The target is a DUF86 domain-containing protein from Rhizobiaceae: MTADRLAGYIAQMNEAALKASDFLSGMGYDAFAADERTQMAVGMTLVLIGDAAARIMQHYPDFPVEHPEIPWNKIKGMRNVVVHDYYELDLPVVFETVQKALPDLVIQLDALRHWRPQGE

The starting antibody Fv, its heavy (HC) and light (LC) chains each numbered sequentially: VH: QLQLQESGPGLVKPSETLTLTCTVSGGSVNTPGEWWVWIRQPPGKGLEWIGHIGSVEYKVYNPSLKSRVTVSVDTSKNQFSLKLNSVAATDTALYYCARLIPDFDIAAFDIWGQGTLVTVSS VL: QSALTQPASVSGSPGQSITISCTGTSSDVMNERFISWYQQHPGKAPELMIYKASERPSGVSDRFSGSKSGNTASLTISGLQAEDEADYYCSSKLKNSILVFGGGTKLTVL

Here is the predicted structure of the unmutated complex.
């Protein structure tokens, strides 16, 4: 497995987390609960984050061990927000995740992108 | 170590409002990914979920109680509270506070208070 | 009626295995990720015994196991002991974070 693929998964997680925050920007819970388009868009961002985390854990198993500050199992679980509950989301969990968990994740992912290159 | 302790009156008159408070120690009521729950158990009966509140103050209530119940958080005191309006004898129960770990992959009440008995009687 | 149905009571002798069932009204209430089991001794608060249908928290004896098949979750206690005599509750999460408990099962150890 190459470092380019790992960097790609990290970038996917970072970009999707930023999109989720952007989609909810300035939106309270009641507005979110009434906006099915935003719910679906945010749900998809969480699937993308969780899928990338799952692939990192599967194909680069040492990386999660080296970076325990990232809650890999919890993030991997994000992909379950849509797949098992077809078009039905746990809206309070989704909303709290975007508002309270993703900002810290973005900071952590950004730090990882900056220390990575080829082989220091 | 996280601990929960209920407090409030043991006796409430019919039609009045029951107010209970749960004090959180060894942790923060405002921790993301940890939700705060009220559950009750009438004497000799099963557990009934009343409602809960998350760190973004989203509240979810049992539909059968929704019209009478309010859950709130006081971050300055590290507490969360239950108000139950217009109580009747059927609201006599042991009241527990608990922590819910909600996520896309889990929903479990992993920490419970000791419970406090509330009797509704004239 | 609860969305989760448990038998009112079960009994067994020391050393036997027993199973307590928890049946949901539909597959929507029986998502294994959200199924958990609680043990409650008289006068005590409930204690988490199983989560995610089959996982044990640290400190829970491996005599306790959980499983799910179709719309029925099962709690199995092997090597039954006197101290296992208690009430047992299953719980699940419905959509929009609505939570539900089964009616409870009283286990008697003869």
């Amino acid at each position: 497995m190459t470092a380019d693929r790992l960097a790609g998964y990290i970038a996917q997680m970072n970009e999707a987390a930023l999109k989720a925050s952007d989609f909810l920007s300035g939106m309270g819970y009641d507005a979110f609960a009434a906006d099915e388009r935003t719910q679906m868009a945010v749900g998809m961002t969480l699937v993308l984050i969780g899928d990338a985390a799952a692939r990192i854990m599967q194909h680069y198993p040492d990386f999660p061990v080296e970076h325990p500050e990232i809650p890999w199992n919890k993030i991997k679980g994000m992909r379950n927000v849509v797949v098992h509950d077809y078009y039905e989301l746990d809206l309070p969990v989704v909303f709290e995740t975007v508002q309270k968990a993703l900002p810290d994740l973005v900071i952590q992912l950004d730090a990882l992108r900056h220390w990575r290159p080829q082989g220091e | 170590q996280l601990q929960l302790q209920e407090s409030g009156p043991g006796l409430v008159k019919p039609s009045e409002t029951l107010t209970l408070t749960c004090t959180v120690s060894g942790g923060s009521v405002n921790t993301p990914g940890e939700w705060w729950v009220w559950i009750r158990q009438p004497p000799g009966k099963g557990l009934e979920w009343i409602g809960h509140i998350g760190s973004v103050e989203y509240k979810v209530y049992n539909p059968s109680l929704k019209s009478r119940v309010t859950v709130s958080v006081d971050t300055s005191k590290n507490q969360f509270s239950l108000k139950l309006n217009s109580v009747a004898a059927t609201d006599t129960a042991l009241y527990y506070c608990a922590r819910l770990i909600p996520d896309f992959d889990i929903a479990a009440f992993d920490i419970w208070g000791q419970g406090t008995l509330v009797t509704v009687s004239s | 009626q609860s969305a989760l149905t448990q038998p009112a009571s079960v009994s067994g002798s020391p050393g036997q295995s027993i199973t307590i069932s928890c049946t949901g009204t539909s597959s929507d209430v029986m998502n294994e990720r959200f199924i958990s089991w609680y043990q409650q001794h008289p006068g005590k608060a409930p204690e988490l015994m199983i989560y995610k249908a089959s996982e044990r928290p640290s400190g829970v004896s491996d005599r306790f196991s959980g499983s799910k098949s179709g719309n029925t979750a099962s709690l199995t206690i092997s090597g039954l002991q006197a101290e296992d005599e208690a009430d047992y509750y299953c719980s699940s999460k419905l959509k929009n974070s609505i939570l539900v408990f089964g009616g409870g099962t009283k286990l008697t150890v003869l």

All structures and binding effects here are computed, not measured.

Does HC Y58→I, which replaces a tyrosine that hydrogen-bonds to target Y29 and rests against Y29 and P92, hurt binding?

No, it is predicted to help, and this variant becomes the template. Isoleucine gives up the hydrogen bond but still touches target Y29 and P92, and adds F95. Elsewhere, HC V60 meets target P92, while LC D28 and F34 meet target Y86 and V83. A compact aliphatic side chain probably fits this hydrophobic patch better than a ring.

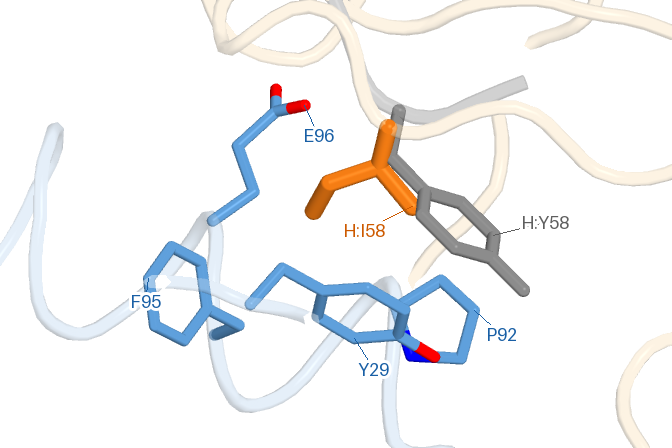
HC Y58→I beside target Y29, P92, F95 and E96, with the old side chain gray, the new one orange and target residues blue. Each close-up shows one of several predicted models, with close polar atoms joined by dashes; the description keeps to bonds found in a majority of the models.

If we make HC I58→V, shortening the side chain that lies against target Y29, P92 and F95, do we lose affinity?

No, predicted affinity is kept, and the template stays as it is. Valine reaches the same residues, and LC N96 picks up target P92. The patch seems content with either branched hydrophobic side chain.

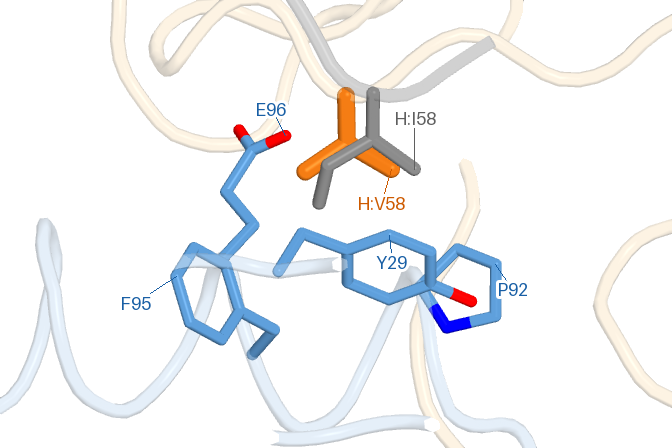
HC I58→V with target Y29, P92, F95 and E96.

Would the HC G54→R variant, at a glycine that only grazes target E96, hurt the binder's grip?

Yes, it would be expected to weaken binding, so it is set aside. Arginine forms a salt bridge with target E96, but neighboring HC S55 loses its backbone hydrogen bond to that glutamate, and LC F34 leaves target V83. The large side chain may distort a loop that already holds E96 well, costing more than the charge pair returns.

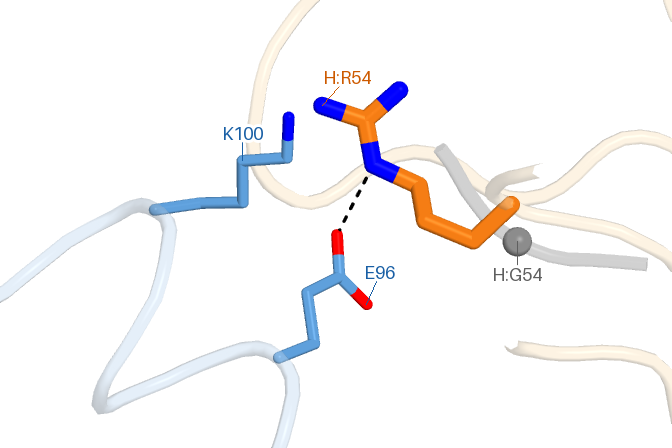
HC G54→R with target E96 and K100.

Do HC G33→A and HC F104→S cost us anything, given that the glycine's backbone bonds to target E96 and the phenylalanine nestles among target L46, G77, M78, N80, V81, V93, V94 and T97?

Yes, a great deal of predicted binding is lost, and neither edit is kept. Alanine preserves the backbone bond. Serine hydrogen-bonds to the backbone of target G77 and touches N80 and V81, but abandons the rest of the pocket. Emptying that largely hydrophobic space is the likelier cause, though the edits come together.

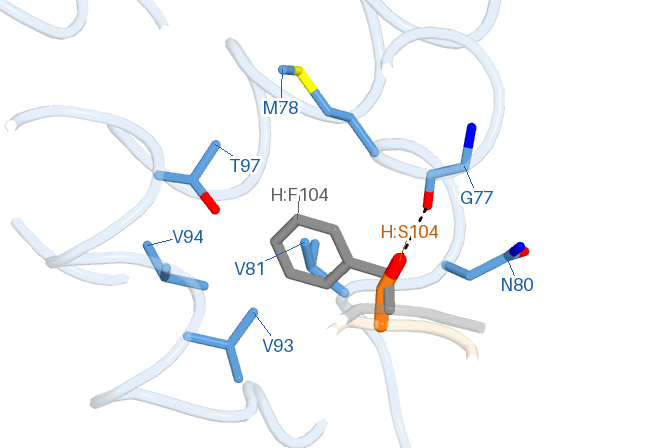
HC F104→S with target G77, M78, N80, V81, V93, V94 and T97.

Does pairing HC P32→N, at a proline leaning on target K100, with LC S27→E, at a serine just brushing target D85, hurt binding?

Yes, it hurts modelled binding, and the template is unchanged. Asparagine touches target K100 and A101, while the glutamate finds no lasting partner. These contacts do not explain the drop. Losing proline's rigidity could matter, as could placing an acid near target D85.

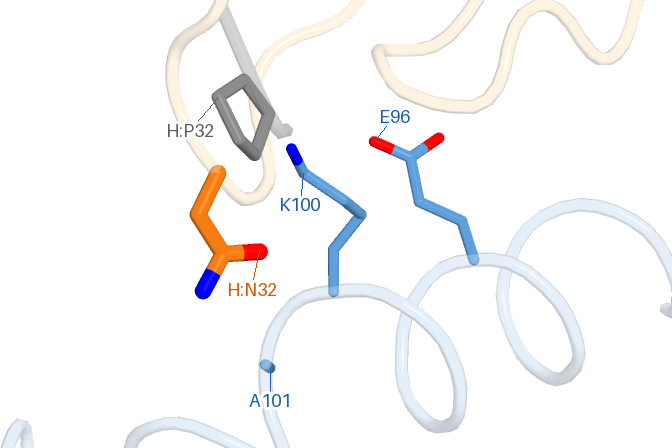
HC P32→N with target E96, K100 and A101.

If we make LC I35→V and LC L99→M, at positions with no stable hold on the target, do we lose affinity?

No, computed affinity is kept, though the edits are not carried forward. Neither new residue engages the target, as suits conservative swaps outside the contact surface. LC N96 gains a hydrogen bond to the backbone of target L91 and a contact with P92, without evident benefit.

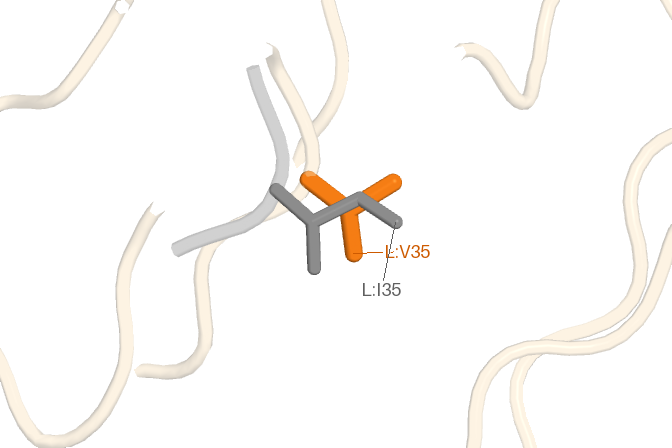
LC I35→V, with no target residue near enough to draw.

Would the variant with HC G33→A and LC D28→E hurt the binder's grip, when the glycine's backbone bonds to target E96 and the aspartate rests on target Y86?

No, binding is expected to hold steady, and the template stays. Both contacts survive, and LC N96 again reaches target L91 and P92, although the longer glutamate comes near the like charge of target E88. Alanine's apparent harmlessness here points to HC F104→S as the source of the earlier large loss.

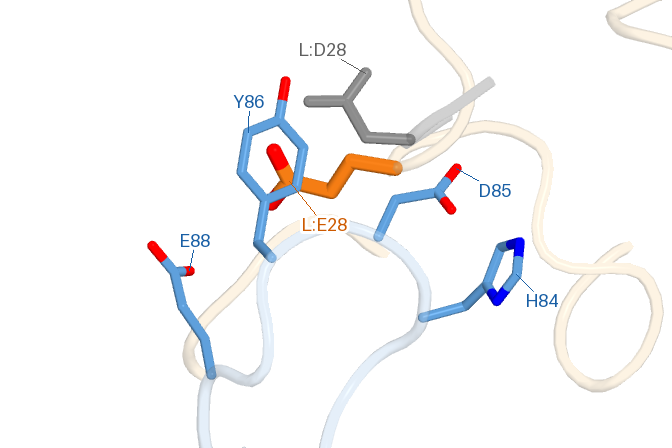
LC D28→E with target H84, D85, Y86 and E88.

Does LC D28→H, removing the aspartate that sits against target Y86, cost us anything in binding?

No cost is predicted, but no gain either, so the template keeps its aspartate. Histidine makes no consistent contact, while LC N96 gains its links to target L91 and P92. The touch on Y86 appears to be worth little, or to be easily offset.

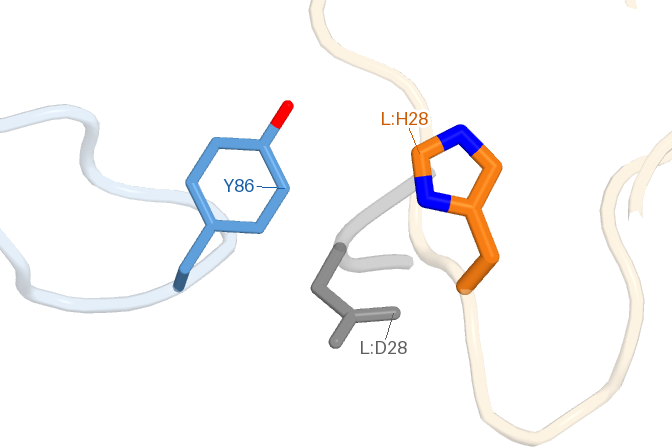
LC D28→H with target Y86, the old binder overlaid on the new pose.

Does combining HC I58→W, at the isoleucine against target Y29, P92 and F95, with LC N31→R, at an asparagine hydrogen-bonded to target D85, hurt binding?

Yes, it hurts predicted binding severely, and both edits are dropped. The variant cannot be placed reliably on the target, so its contacts are unknown. Tryptophan may be too bulky for a patch that favors isoleucine over tyrosine, but the arginine could also be responsible.

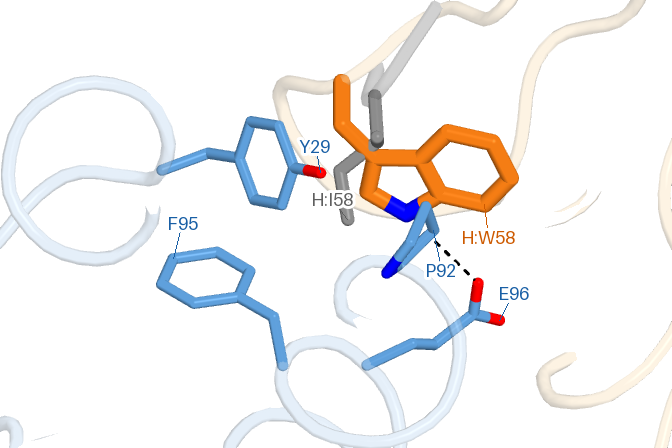
HC I58→W with target Y29, P92, F95 and E96.

If we make HC S55→Y and HC F104→T, changing a serine that holds target E96 by backbone and side chain and the ring that fills the pocket around target M78, V81 and V93, do we lose affinity?

Yes, computed affinity falls sharply, and the template stands. No trustworthy bound structure emerges. Threonine is probably too small and polar for the pocket, and tyrosine is unlikely to reproduce serine's close hydrogen bonding, but their shares of the loss cannot be separated.

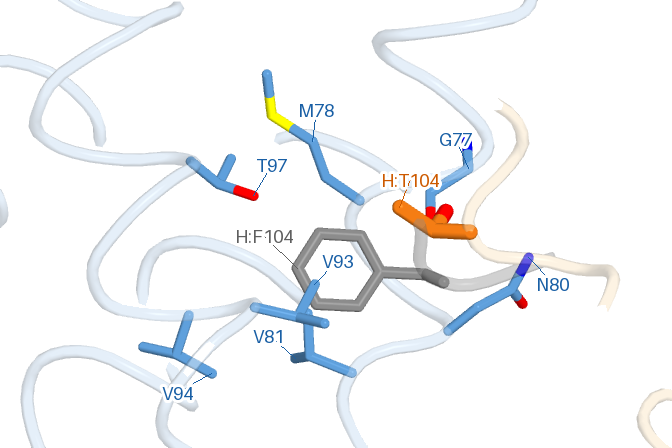
HC F104→T with target G77, M78, N80, V81, V93, V94 and T97.

Would the variant with LC S27→H and LC F34→M, where serine skims target D85 and phenylalanine lies on target V83, hurt the binder's grip?

No, modelled binding holds steady, and the edits are left behind. Neither new side chain stays in touch with the target. LC R33 also loses its hydrogen bond to the backbone of target N80, and LC K95 its salt bridge to target E88. Shedding these so cheaply suggests that this edge of the interface carries little load.

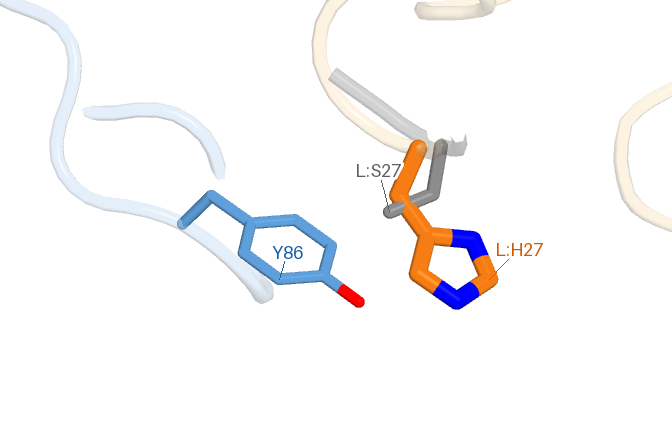
LC S27→H with target Y86.

Do HC F104→L, in the target's hydrophobic pocket, and HC D105→N, at an aspartate hydrogen-bonded to target N80, cost us anything in binding?

Yes, predicted binding weakens, so neither is adopted. Asparagine keeps the bond to target N80 and touches G77. Leucine reaches target M78, V81 and V93 but misses others, including L46, V94 and T97, and HC S55 loses its backbone bond to target E96. Incomplete filling of the pocket is a plausible cause, though the lost charge may contribute.

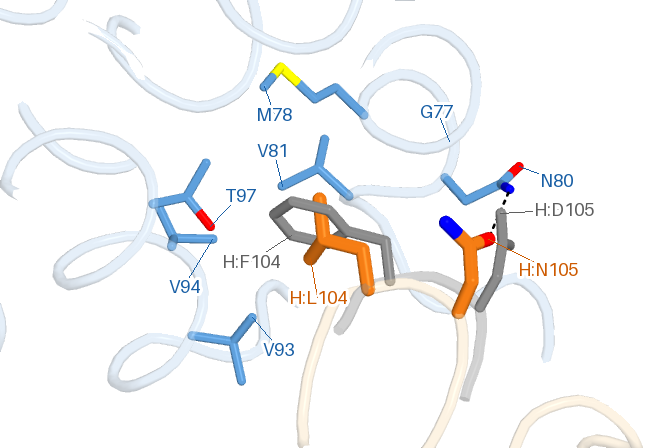
HC F104→L and HC D105→N with target G77, M78, N80, V81, V93, V94 and T97.

Does HC P102→L, at a proline that scarcely reaches target V93, hurt binding when joined by LC V29→T, at a valine with no regular target contact?

No, the pair is predicted to help, and both edits enter the template. Leucine settles against target V93, while threonine stays off the target. LC N96 gains target L91 and P92, as LC R33 and F34 let go of target N80 and V83. Better hydrophobic cover of V93 is the likely benefit, although no variant isolates it.

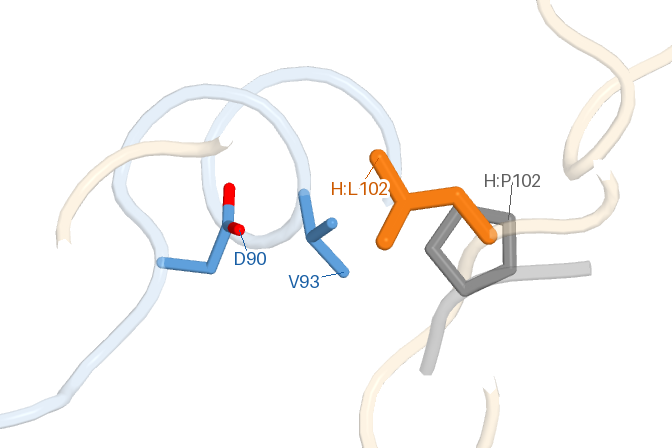
HC P102→L with target D90 and V93.

If we make HC G33→Y, where glycine offers only a backbone hydrogen bond to target E96, do we lose affinity?

No, we gain predicted affinity, and this becomes the template. Tyrosine retains the backbone bond, lies against target K74, V93 and A101, and hydrogen-bonds to T97. It seems to span a gap that glycine and alanine leave open, supplying both a broad surface and a polar tip.

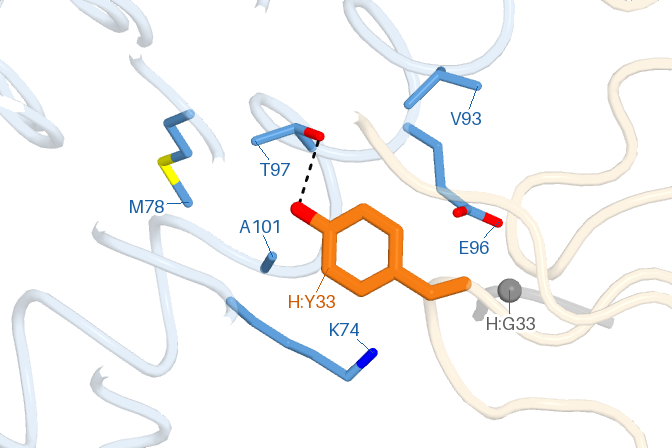
HC G33→Y with target K74, M78, V93, E96, T97 and A101.

Would the HC K59→P variant, replacing a lysine with no persistent target contact, hurt the binder's grip?

No, binding is expected to stay level, and the template keeps lysine. Proline does not engage the target either, though adjacent HC I58 slips away from target P92 and E96. The loop apparently absorbs a small adjustment at little cost.

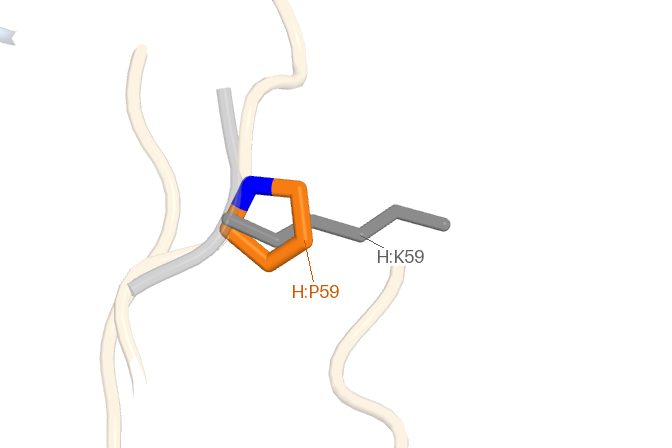
HC K59→P, with no target residue close enough to show.

Do HC P32→V, at the proline against target K100, and LC I98→R, at an isoleucine without a steady target partner, cost us anything in binding?

No, they gain computed binding, and both join the template. Valine touches target E96 as well as K100. Arginine makes no lasting contact, and LC D28 no longer sits near the like charge of target E88. Valine's added packing may help, as may a positive charge near an acidic surface, but neither edit can be credited alone.

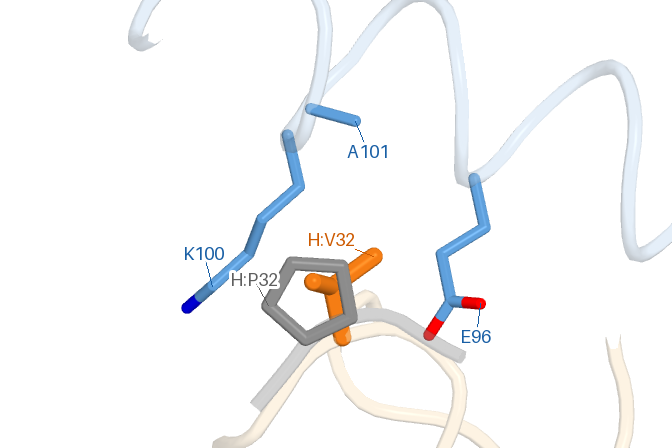
HC P32→V with target E96, K100 and A101.

Does HC Y33→I, at the tyrosine bonded to target E96 and T97 and touching A101, hurt binding together with LC R33→H, at an arginine now free of the target?

Yes, it is predicted to hurt, and the template is retained. Isoleucine only brushes target K74 and E96, both hydrogen bonds disappear, and HC V32 loses target E96. Histidine stays out of contact, so the loss of tyrosine's reach and hydroxyl is the more probable explanation.

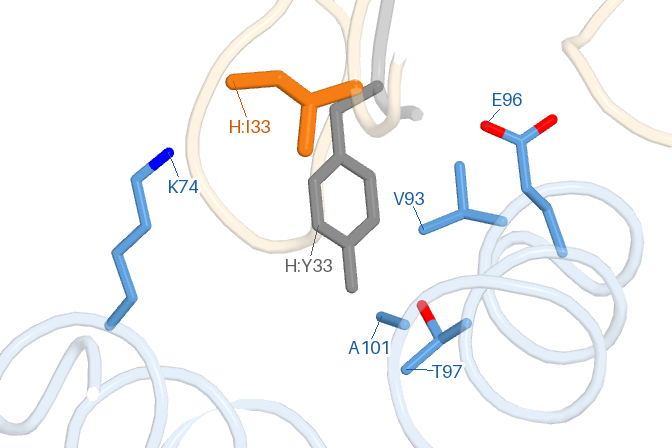
HC Y33→I with target K74, V93, E96, T97 and A101.

Which variant ranks highest overall?

It is the template carrying HC P32→V, G33→Y, Y58→I and P102→L with LC V29→T and I98→R. Its interface is modelled with confidence, and it is predicted to bind far better than the start.

Its sequence is: VH: QLQLQESGPGLVKPSETLTLTCTVSGGSVNTVYEWWVWIRQPPGKGLEWIGHIGSVEIKVYNPSLKSRVTVSVDTSKNQFSLKLNSVAATDTALYYCARLILDFDIAAFDIWGQGTLVTVSS VL: QSALTQPASVSGSPGQSITISCTGTSSDTMNERFISWYQQHPGKAPELMIYKASERPSGVSDRFSGSKSGNTASLTISGLQAEDEADYYCSSKLKNSRLVFGGGTKLTVL

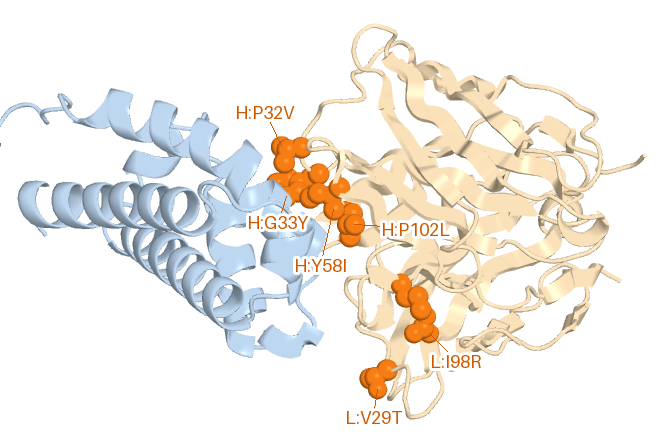
The whole final complex, with the target pale blue, the binder pale orange and side chains that differ from the start as orange spheres.

What does this target want from a binder?

The predictions favor an interface led by the heavy chain. HC 104 is best as phenylalanine, filling the pocket of target L46, M78, V81, V93, V94 and T97. HC 58 suits isoleucine or valine against target Y29, P92 and F95, and HC 33 suits a tyrosine that reaches target T97. Small HC G54 and S55 preserve the hydrogen bonds to target E96, which HC W35 and V56 flank. Leucine at HC 102 and valine at HC 32 add packing, though each is seen only with a partner edit. Around this core, HC D103 pairs with target K74, HC N30 bonds to target K100, and LC K93 and S97 hold target D90.

The predictions disfavor variants that shrink HC 104, give up the tyrosine at HC 33, or put bulky residues at HC 54, 55 or 58, although much of that evidence comes from paired edits. LC 28 and 34 appear tolerant. A close fit around the target's hydrophobic helical surface seems to count for more than an extra salt bridge.